# A minibinder on the strands and loops of a fungal DUF3074 protein

The surface covered by this binder was a stretch of β-strands bordered by loops, on a DUF3074 domain-containing protein from Agaricomycetes. Exposed tyrosines lined one part of it, while another held a nonpolar patch next to charged side chains.

Target sequence: MSAPLDFKQLLGLHPSSETLAKHISSLTALASITEAAVPEVKSYPDVVYFNYYVLGLSLMFKPINGYKPKTGLLRDQLKDVDVVVDGIDIYNVPKPKTGSASESKFKSTYASCPISPVVLTLSHGSTNKNAEPRPSHFEVKPETTGKEFVETMGEPDRKGGGAGPSSGSIGIWCEWSKDGVMVEFGGDESRGPQAWERGKDAVWKIISIFPPKTD

Starting minibinder, 68 residues: MISSEDIYEILLEIIKKQGDEELLEYLLDVYEHGNKSREFKKSLKVIIKEINISEEEKEFLKYILKKA

A model of the two together, with the target as the first chain:
Amino acid sequence: MSAPLDFKQLLGLHPSSETLAKHISSLTALASITEAAVPEVKSYPDVVYFNYYVLGLSLMFKPINGYKPKTGLLRDQLKDVDVVVDGIDIYNVPKPKTGSASESKFKSTYASCPISPVVLTLSHGSTNKNAEPRPSHFEVKPETTGKEFVETMGEPDRKGGGAGPSSGSIGIWCEWSKDGVMVEFGGDESRGPQAWERGKDAVWKIISIFPPKTD
Amino acid sequence: MISSEDIYEILLEIIKKQGDEELLEYLLDVYEHGNKSREFKKSLKVIIKEINISEEEKEFLKYILKKA
Repeated sequence: MSAPLDFKQLLGLHPSSETLAKHISSLTALASITEAAVPEVKSYPDVVYFNYYVLGLSLMFKPINGYKPKTGLLRDQLKDVDVVVDGIDIYNVPKPKTGSASESKFKSTYASCPISPVVLTLSHGSTNKNAEPRPSHFEVKPETTGKEFVETMGEPDRKGGGAGPSSGSIGIWCEWSKDGVMVEFGGDESRGPQAWERGKDAVWKIISIFPPKTD
Repeated sequence: MISSEDIYEILLEIIKKQGDEELLEYLLDVYEHGNKSREFKKSLKVIIKEINISEEEKEFLKYILKKA
């Protein structure tokens, strides 16, 4: 039995890395997709995105060595050696909570990532002096809620979103900086004036994995 | 109080009025991608530098963003 894929292994890799290609191939196989997973490449001065819509995955590359990508590069124009993975977005397209399934007018362009559970490696050390030590890993399922994240990972050290009446509001997000994890929650529970009260029941929409931060 | 999302909406309105399709695509991608904690504000700052507005207006928007 092969070991689970660990998305953190992608951090720091170049676009042409063999390890990255093997990871994408594994995801394609899990999704039962017969076509090669070719990402949409979107370059900007401070970031290059590789968007694997059918795999529910987006890779954020940061330029290094002073590289400033032009906007709109084609894949073969990108200087692979001068960008590294600095962020990984894993998408979960939530099912309707009640009633029969229905298509949403605002459905995501991403499919759900085919890996379940998503395994998060947690840093050692207590985040709550009154709690037992955290497990070394957290197995995140498609139905996992904000309550489960907090119970397992402890209190986030940064949070935001869920504010305001604006259409298309950003849902609640929580960051555990020392773990290199941010989670954005979806559904009606994560938006609007009552979002923080209802967010414990909100299902995760995006897990972002990045190099751990100490502050 | 002004949030990072409010600043996003201000930038969206400016860019749409100017008709800059490349910068519009950039702003929409920033909103689409998931790390709203750190990368959202960082990318908005880069976009402010690229907008065709006065330097005084850029400094004002960067100041507001820093406080958001």

In the starting design, the binder's second helix lay along target K42, Y44 and Y49. The loop after it crossed the nonpolar patch of target I170, W173 and M182 and reached the target's charged R158 and E175. The binder's first and third helices added contacts on either side. All structures and outcomes described here were computed, and none was tested by experiment. Mutations always refer to the binder, and each round was compared with the best design so far.

## The end of the second helix and the nonpolar patch

Round 1 introduced G34Q+N35Y+K36P, and the predicted effect on binding to the target was highly favorable. Binder G34 had made a backbone hydrogen bond to target D89, whereas Q34 hydrogen-bonded to target Y49 and rested against M60. Binder N35 had only grazed the surface, but Y35 lay against target I170. At binder position 36, proline gave up the lysine's salt bridge to target E184, kept its contacts with I170 and W173, and added contact with M182 and a backbone hydrogen bond to R158. Binder E5 and Y31 lost their contacts with target I170.

The new rings probably suited the nonpolar patch, and proline may also have stiffened the loop, although this round could not divide the credit. All three mutations were carried forward.

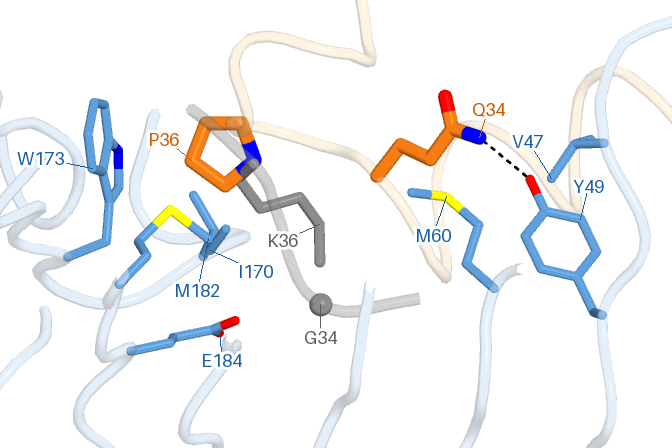
K36P and G34Q, with old side chains in gray, new ones in orange and target residues in blue, including Y49, M60, I170, W173 and M182. Each close-up shows one of several predicted models, with close polar atoms joined by dashes; the text goes by what most predictions agree on, which may be fewer bonds.

## The first helix, away from the target

In round 2, the predicted affinity conferred by K16E roughly equaled that of the best design so far. Neither lysine nor glutamate at this position in the first helix made lasting contact with the target, which probably explained why a charge reversal mattered so little. A salt bridge appeared elsewhere, between binder R38 and target D215, without evident benefit. The mutation was not kept.

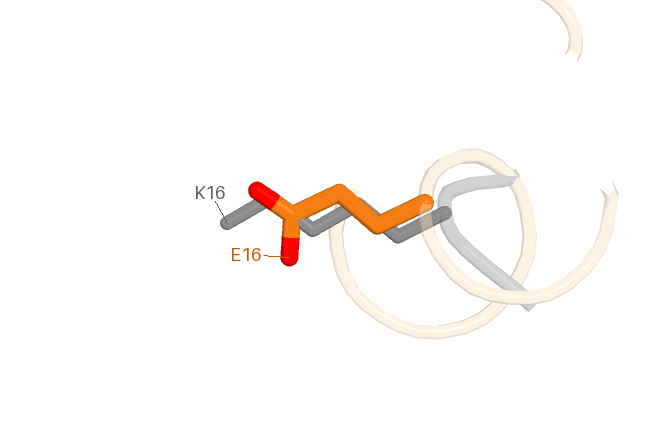
K16E, with no target residue near enough to be drawn.

## The binder loop and its flanks

Round 3 tried Q34N, which according to the model likely diminished binding. Asparagine preserved the hydrogen bond to target Y49 but no longer lay against M60. The two amides differ by a single methylene group, so the extra reach of glutamine seemed to matter at the end of the second helix. Binder Q34 stayed.

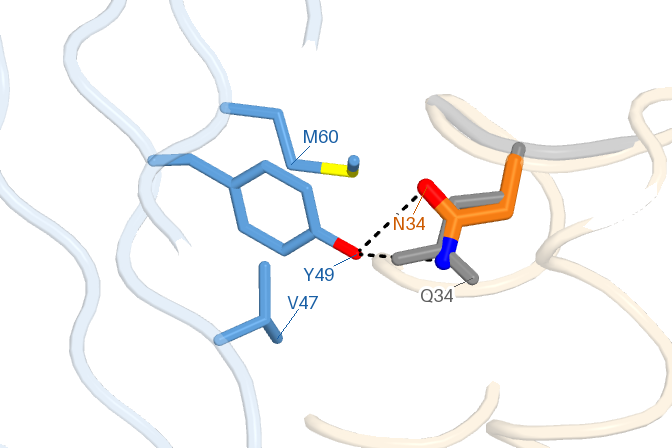
Q34N beside target V47, Y49 and M60.

In round 4, R38M was a large predicted loss for binding. From the binder loop, arginine had formed a salt bridge with target E175 and a hydrogen bond with S177, while lying against K213 and the similarly charged R158. Methionine found no stable partner, and the binder shifted on the target. A long but nonpolar side chain appeared to be a poor match for this polar site, and it was discarded.

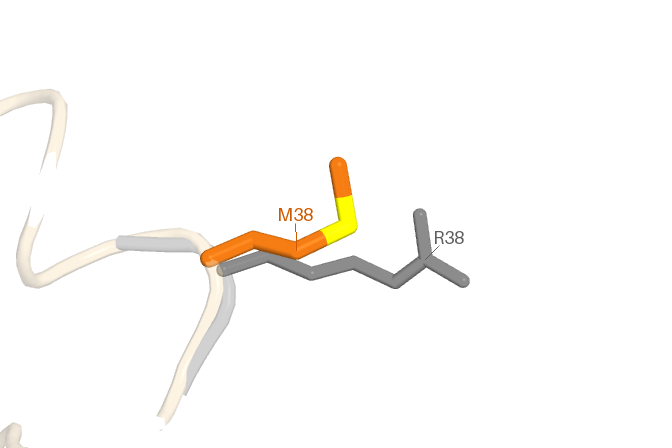
R38M, with the old binder superimposed on the new pose and no target residue near enough to be drawn.

The mutant of round 5, Y26W+P36V+R38Y, was classified by the model as strongly affinity-reducing. In the second helix, binder W26 still covered target Y44 and P45 but lacked the tyrosine's hydrogen bond to D46. Binder V36 retained the proline's contacts except that with target I170. Binder Y38 still met target R158, K213 and S177 but could not form the salt bridge to E175.

Hydrogen bonds from binder H33 to target S58 and from binder S43 to target D46 also disappeared, as did the close approach of binder E39 to target D86. With changes so widespread, no single mutation could be blamed, and none was kept.

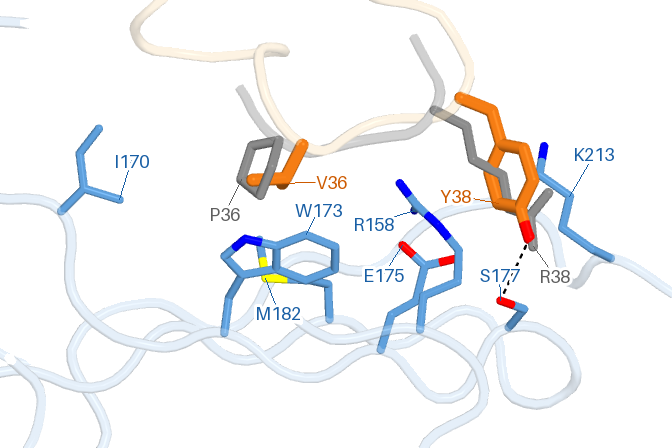
R38Y and P36V among target R158, I170, W173, E175, S177, M182 and K213.

Round 6 introduced E32D, with essentially no predicted effect on binding to the target. The glutamate, late in the second helix, had only brushed target Y110, and the shorter aspartate made no persistent contact. There was apparently little to lose, and binder E32 remained.

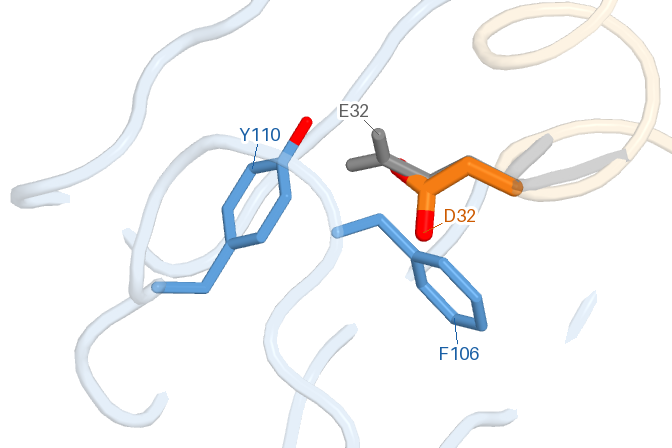
E32D near target F106 and Y110.

In round 7, the computed affinity conferred by P36I trailed that of the best design so far. Isoleucine still lay against target W173 and M182, but it lost the proline's contact with I170 and the backbone hydrogen bond to R158. Valine had also failed to reach target I170. Nonpolar character alone therefore seemed insufficient, and the shape of the proline ring, or the backbone geometry it imposed, probably contributed. Proline was retained.

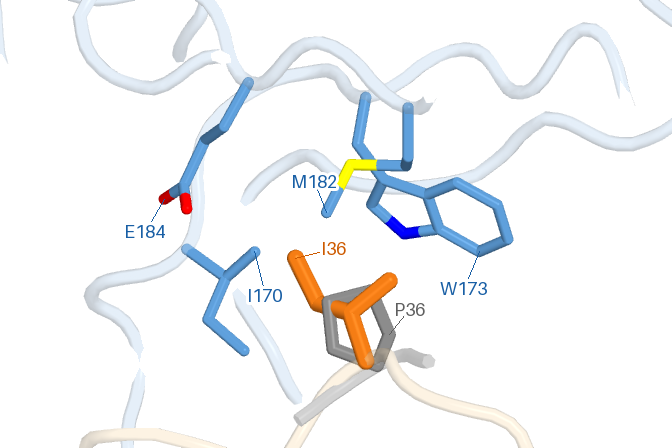
P36I with target I170, W173, M182 and E184.

Round 8 tried E39T, which the model indicated was likely to enhance binding. At the start of the third helix, binder E39 had placed its negative charge close to that of target D86. The smaller, neutral threonine made only glancing contact with target M60 and D86, so relief of repulsion was a plausible explanation. A hydrogen bond from binder Y31 to the backbone of target G168, seen in the starting design, also returned. E39T was carried forward with the mutations of round 1.

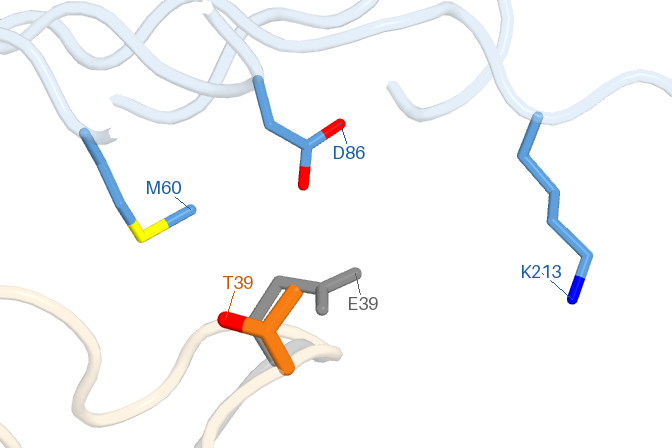
E39T near target M60, D86 and K213.

## The helices along the tyrosine-rich strands

In round 9, Y26T+E32R+H33F was a large loss for predicted binding. Binder Y26 had rested on target Y44 and P45 and hydrogen-bonded to D46, while binder H33 had rested on target Y49 and hydrogen-bonded to S58. Binder E32 had been peripheral. The variant could not be placed reliably on the target, so its contacts were unknown. Removing the ring at position 26 and the polar atoms at position 33 could both have contributed, but the effects were not separable. The set was dropped.

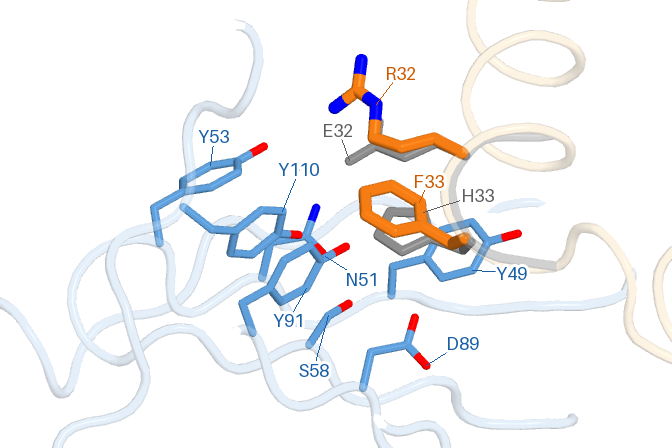
H33F and E32R, with the variant superimposed on the earlier design's pose, near target Y49, N51, S58, D89, Y91 and Y110.

The model placed the mutant of round 10, E50Y, in the strongly affinity-reducing class. Binder E50, in the third helix, had had no regular partner. Tyrosine reached target P45 and D46 and hydrogen-bonded to the latter, and the binder shifted. Binder E22 gained a hydrogen bond to target T71, and binder Y26 gained packing and a hydrogen bond with target Y49. However, binder E25 lost its packing and salt bridge with target K42, and binder E5 lost its hydrogen bond to the backbone of target S169. The new contacts may have come at the price of a poorer overall fit, and the mutation was not kept.

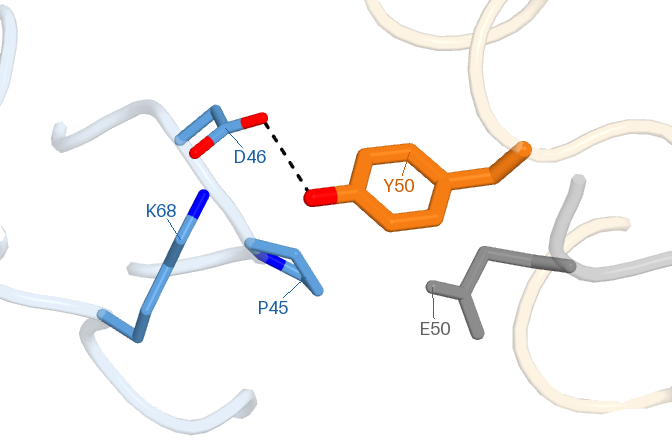
E50Y beside target P45, D46 and K68.

## The charged site and the second helix

Round 11 introduced R38N, which had little or no predicted effect on binding to the target. Asparagine gave up the arginine's salt bridge to target E175 and hydrogen bond to S177, and hydrogen-bonded to R158 instead. It also removed a positive charge from the vicinity of target R158 and K213. Elsewhere, binder E25 lost its backbone hydrogen bond to target Y44. Gains and losses probably offset each other, suggesting that the salt bridge was dispensable when another polar interaction replaced it. Binder R38 stayed.

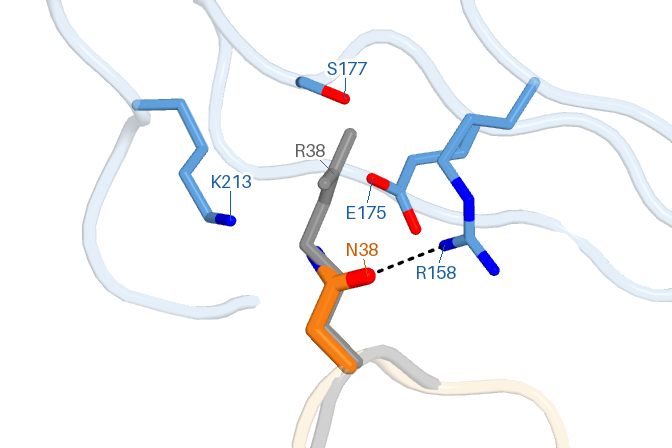
R38N among target R158, E175, S177 and K213.

In round 12, the modelled affinity conferred by E22Q+Y26L+R38Y fell far below that of the best design so far. Binder E22 had lain against target T71, whereas Q22 only skimmed T71 and P45. Binder L26 contacted target Y44 and V47, without the tyrosine's packing on P45 or hydrogen bond to D46. Binder Y38 left the arginine's partners for target M182, S208 and F210, and the whole binder adopted a different pose. Both sets containing R38Y had fared badly, but both also replaced binder Y26, so the cause remained unresolved. None of these mutations was kept.

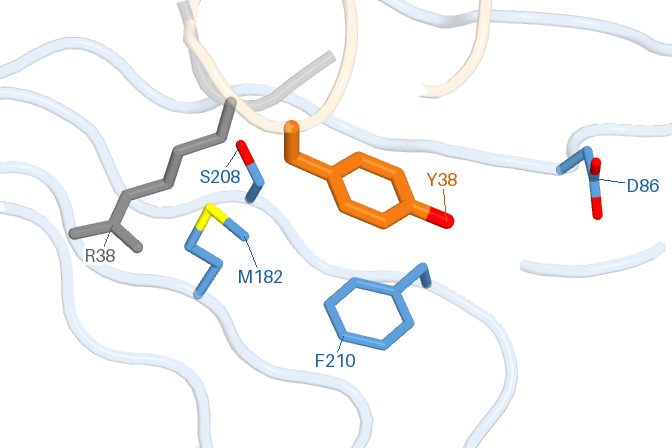
R38Y, with the old binder superimposed on the new pose, near target D86, M182, S208 and F210.

Round 13 combined E22H+D29L+S37A, which by the model's account likely weakened binding a great deal. Binder H22 lost the contact with target T71, while A37, like the serine before it, scarcely reached target R158. Binder L29 still fitted against target K42, Y44 and Y49 but could not reproduce the aspartate's salt bridge to K42 or hydrogen bond to Y44.

Binder H33 gained a hydrogen bond to target D89, but the backbone-mediated bonds of binder E5 and E25 were lost, along with the contact between binder P36 and target I170. Exchanging a carboxylate for a hydrocarbon beside a lysine was a plausible cost, though it was not tested alone. The set was discarded.

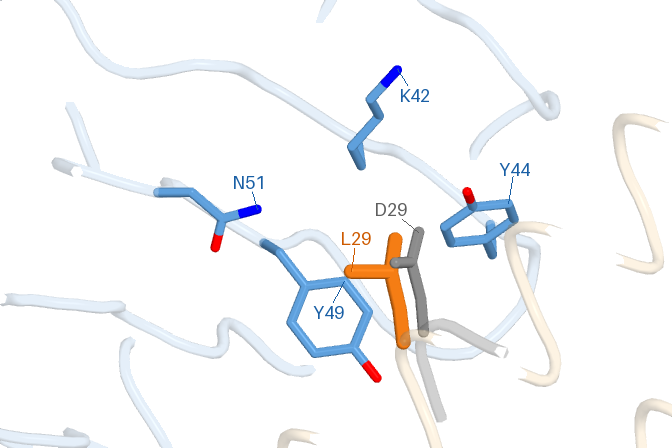
D29L with target K42, Y44, Y49 and N51.

In round 14, R38L was a large computed loss for binding. No reliable placement emerged for the variant, so its contacts could not be read. Leucine could offer neither the arginine's bonds to target E175 and S177 nor the asparagine's bond to R158. Together with R38M, the result suggested that hydrogen bonding mattered more here than side-chain length. Arginine was again retained.

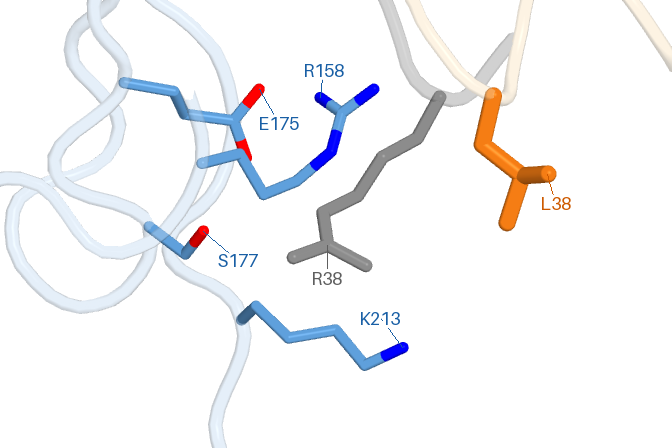
R38L, with the variant superimposed on the earlier design's pose, among target R158, E175, S177 and K213.

## The second helix and the target's glycine-rich loop

The mutant of round 15, D29I+Y31N+S37W, was predicted to be strongly affinity-reducing. It removed the aspartate that had bonded to target K42 and Y44 and the tyrosine that had bonded to the backbone of target G168. It also put a bulky ring in place of a small serine near target R158. The model could not settle on a bound arrangement, leaving the share of each mutation unknown, and none was carried forward.

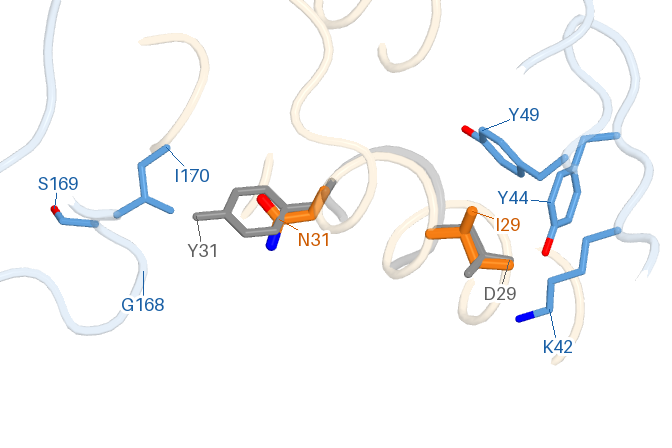
D29I and Y31N, with the variant superimposed on the earlier design's pose, near target K42, Y44, Y49, G168, S169 and I170.

Round 16 introduced Y31R, and the predicted effect on binding to the target was highly unfavorable. The tyrosine's hydrogen bond to the backbone of target G168 vanished, and arginine made no lasting contact in its place. The binder shifted, losing the hydrogen bonds between its E5 and target S169 and between its E25 and target Y44. The rigid ring may have held its hydroxyl where it helped to seat the binder, a role that a flexible, charged chain did not fill. Tyrosine was kept.

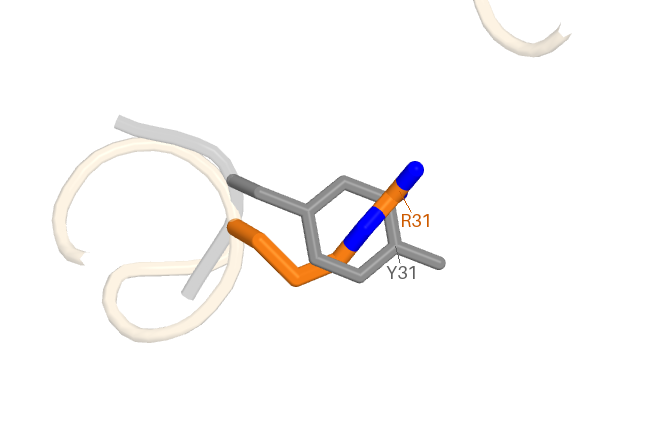
Y31R, with the old binder superimposed on the new pose and no target residue near enough to be drawn.

## The interface as a whole

The best design overall was that of round 8, carrying G34Q+N35Y+K36P+E39T. It was predicted to bind far better than the starting design, and its interface was modelled with confidence.

Final sequence: MISSEDIYEILLEIIKKQGDEELLEYLLDVYEHQYPSRTFKKSLKVIIKEINISEEEKEFLKYILKKA

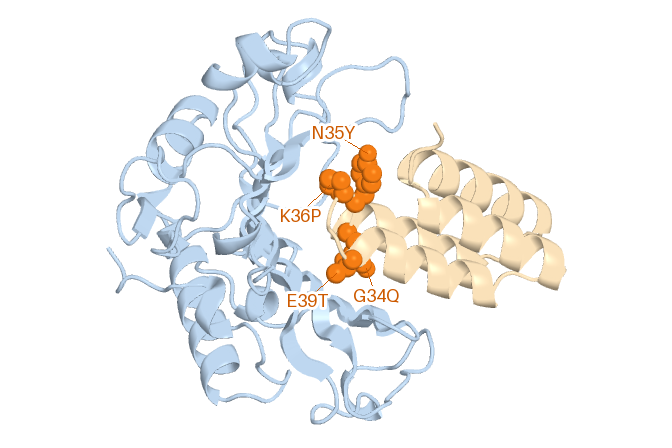
The whole final complex, with the target in pale blue, the binder in pale orange and the side chains changed by G34Q+N35Y+K36P+E39T as orange spheres.

Along the second helix, the predictions favored side chains that combined packing with polar bonds: acidic E25 and D29 against target K42 and Y44, Y26 against target Y44, P45 and D46, and H33 against target Y49 and S58. Support for these came from modelled contacts and combined mutations. Single mutations gave more direct support for binder Y31, bonded to the backbone of target G168, and for binder Q34, long enough to span target Y49 and M60.

In and beside the binder loop, the predictions favored proline at 36 over target I170, W173 and M182, accompanied by a tyrosine at 35 that was never varied alone. They favored arginine or asparagine at 38, facing the charged site, and a small neutral residue at 39. Binder positions 16 and 32 tolerated the single changes tried. The predictions argued against nonpolar side chains at 38, a branched replacement for proline at 36, a negative charge beside target D86, and a bulky ring at 50 that added local contacts while displacing the rest of the binder.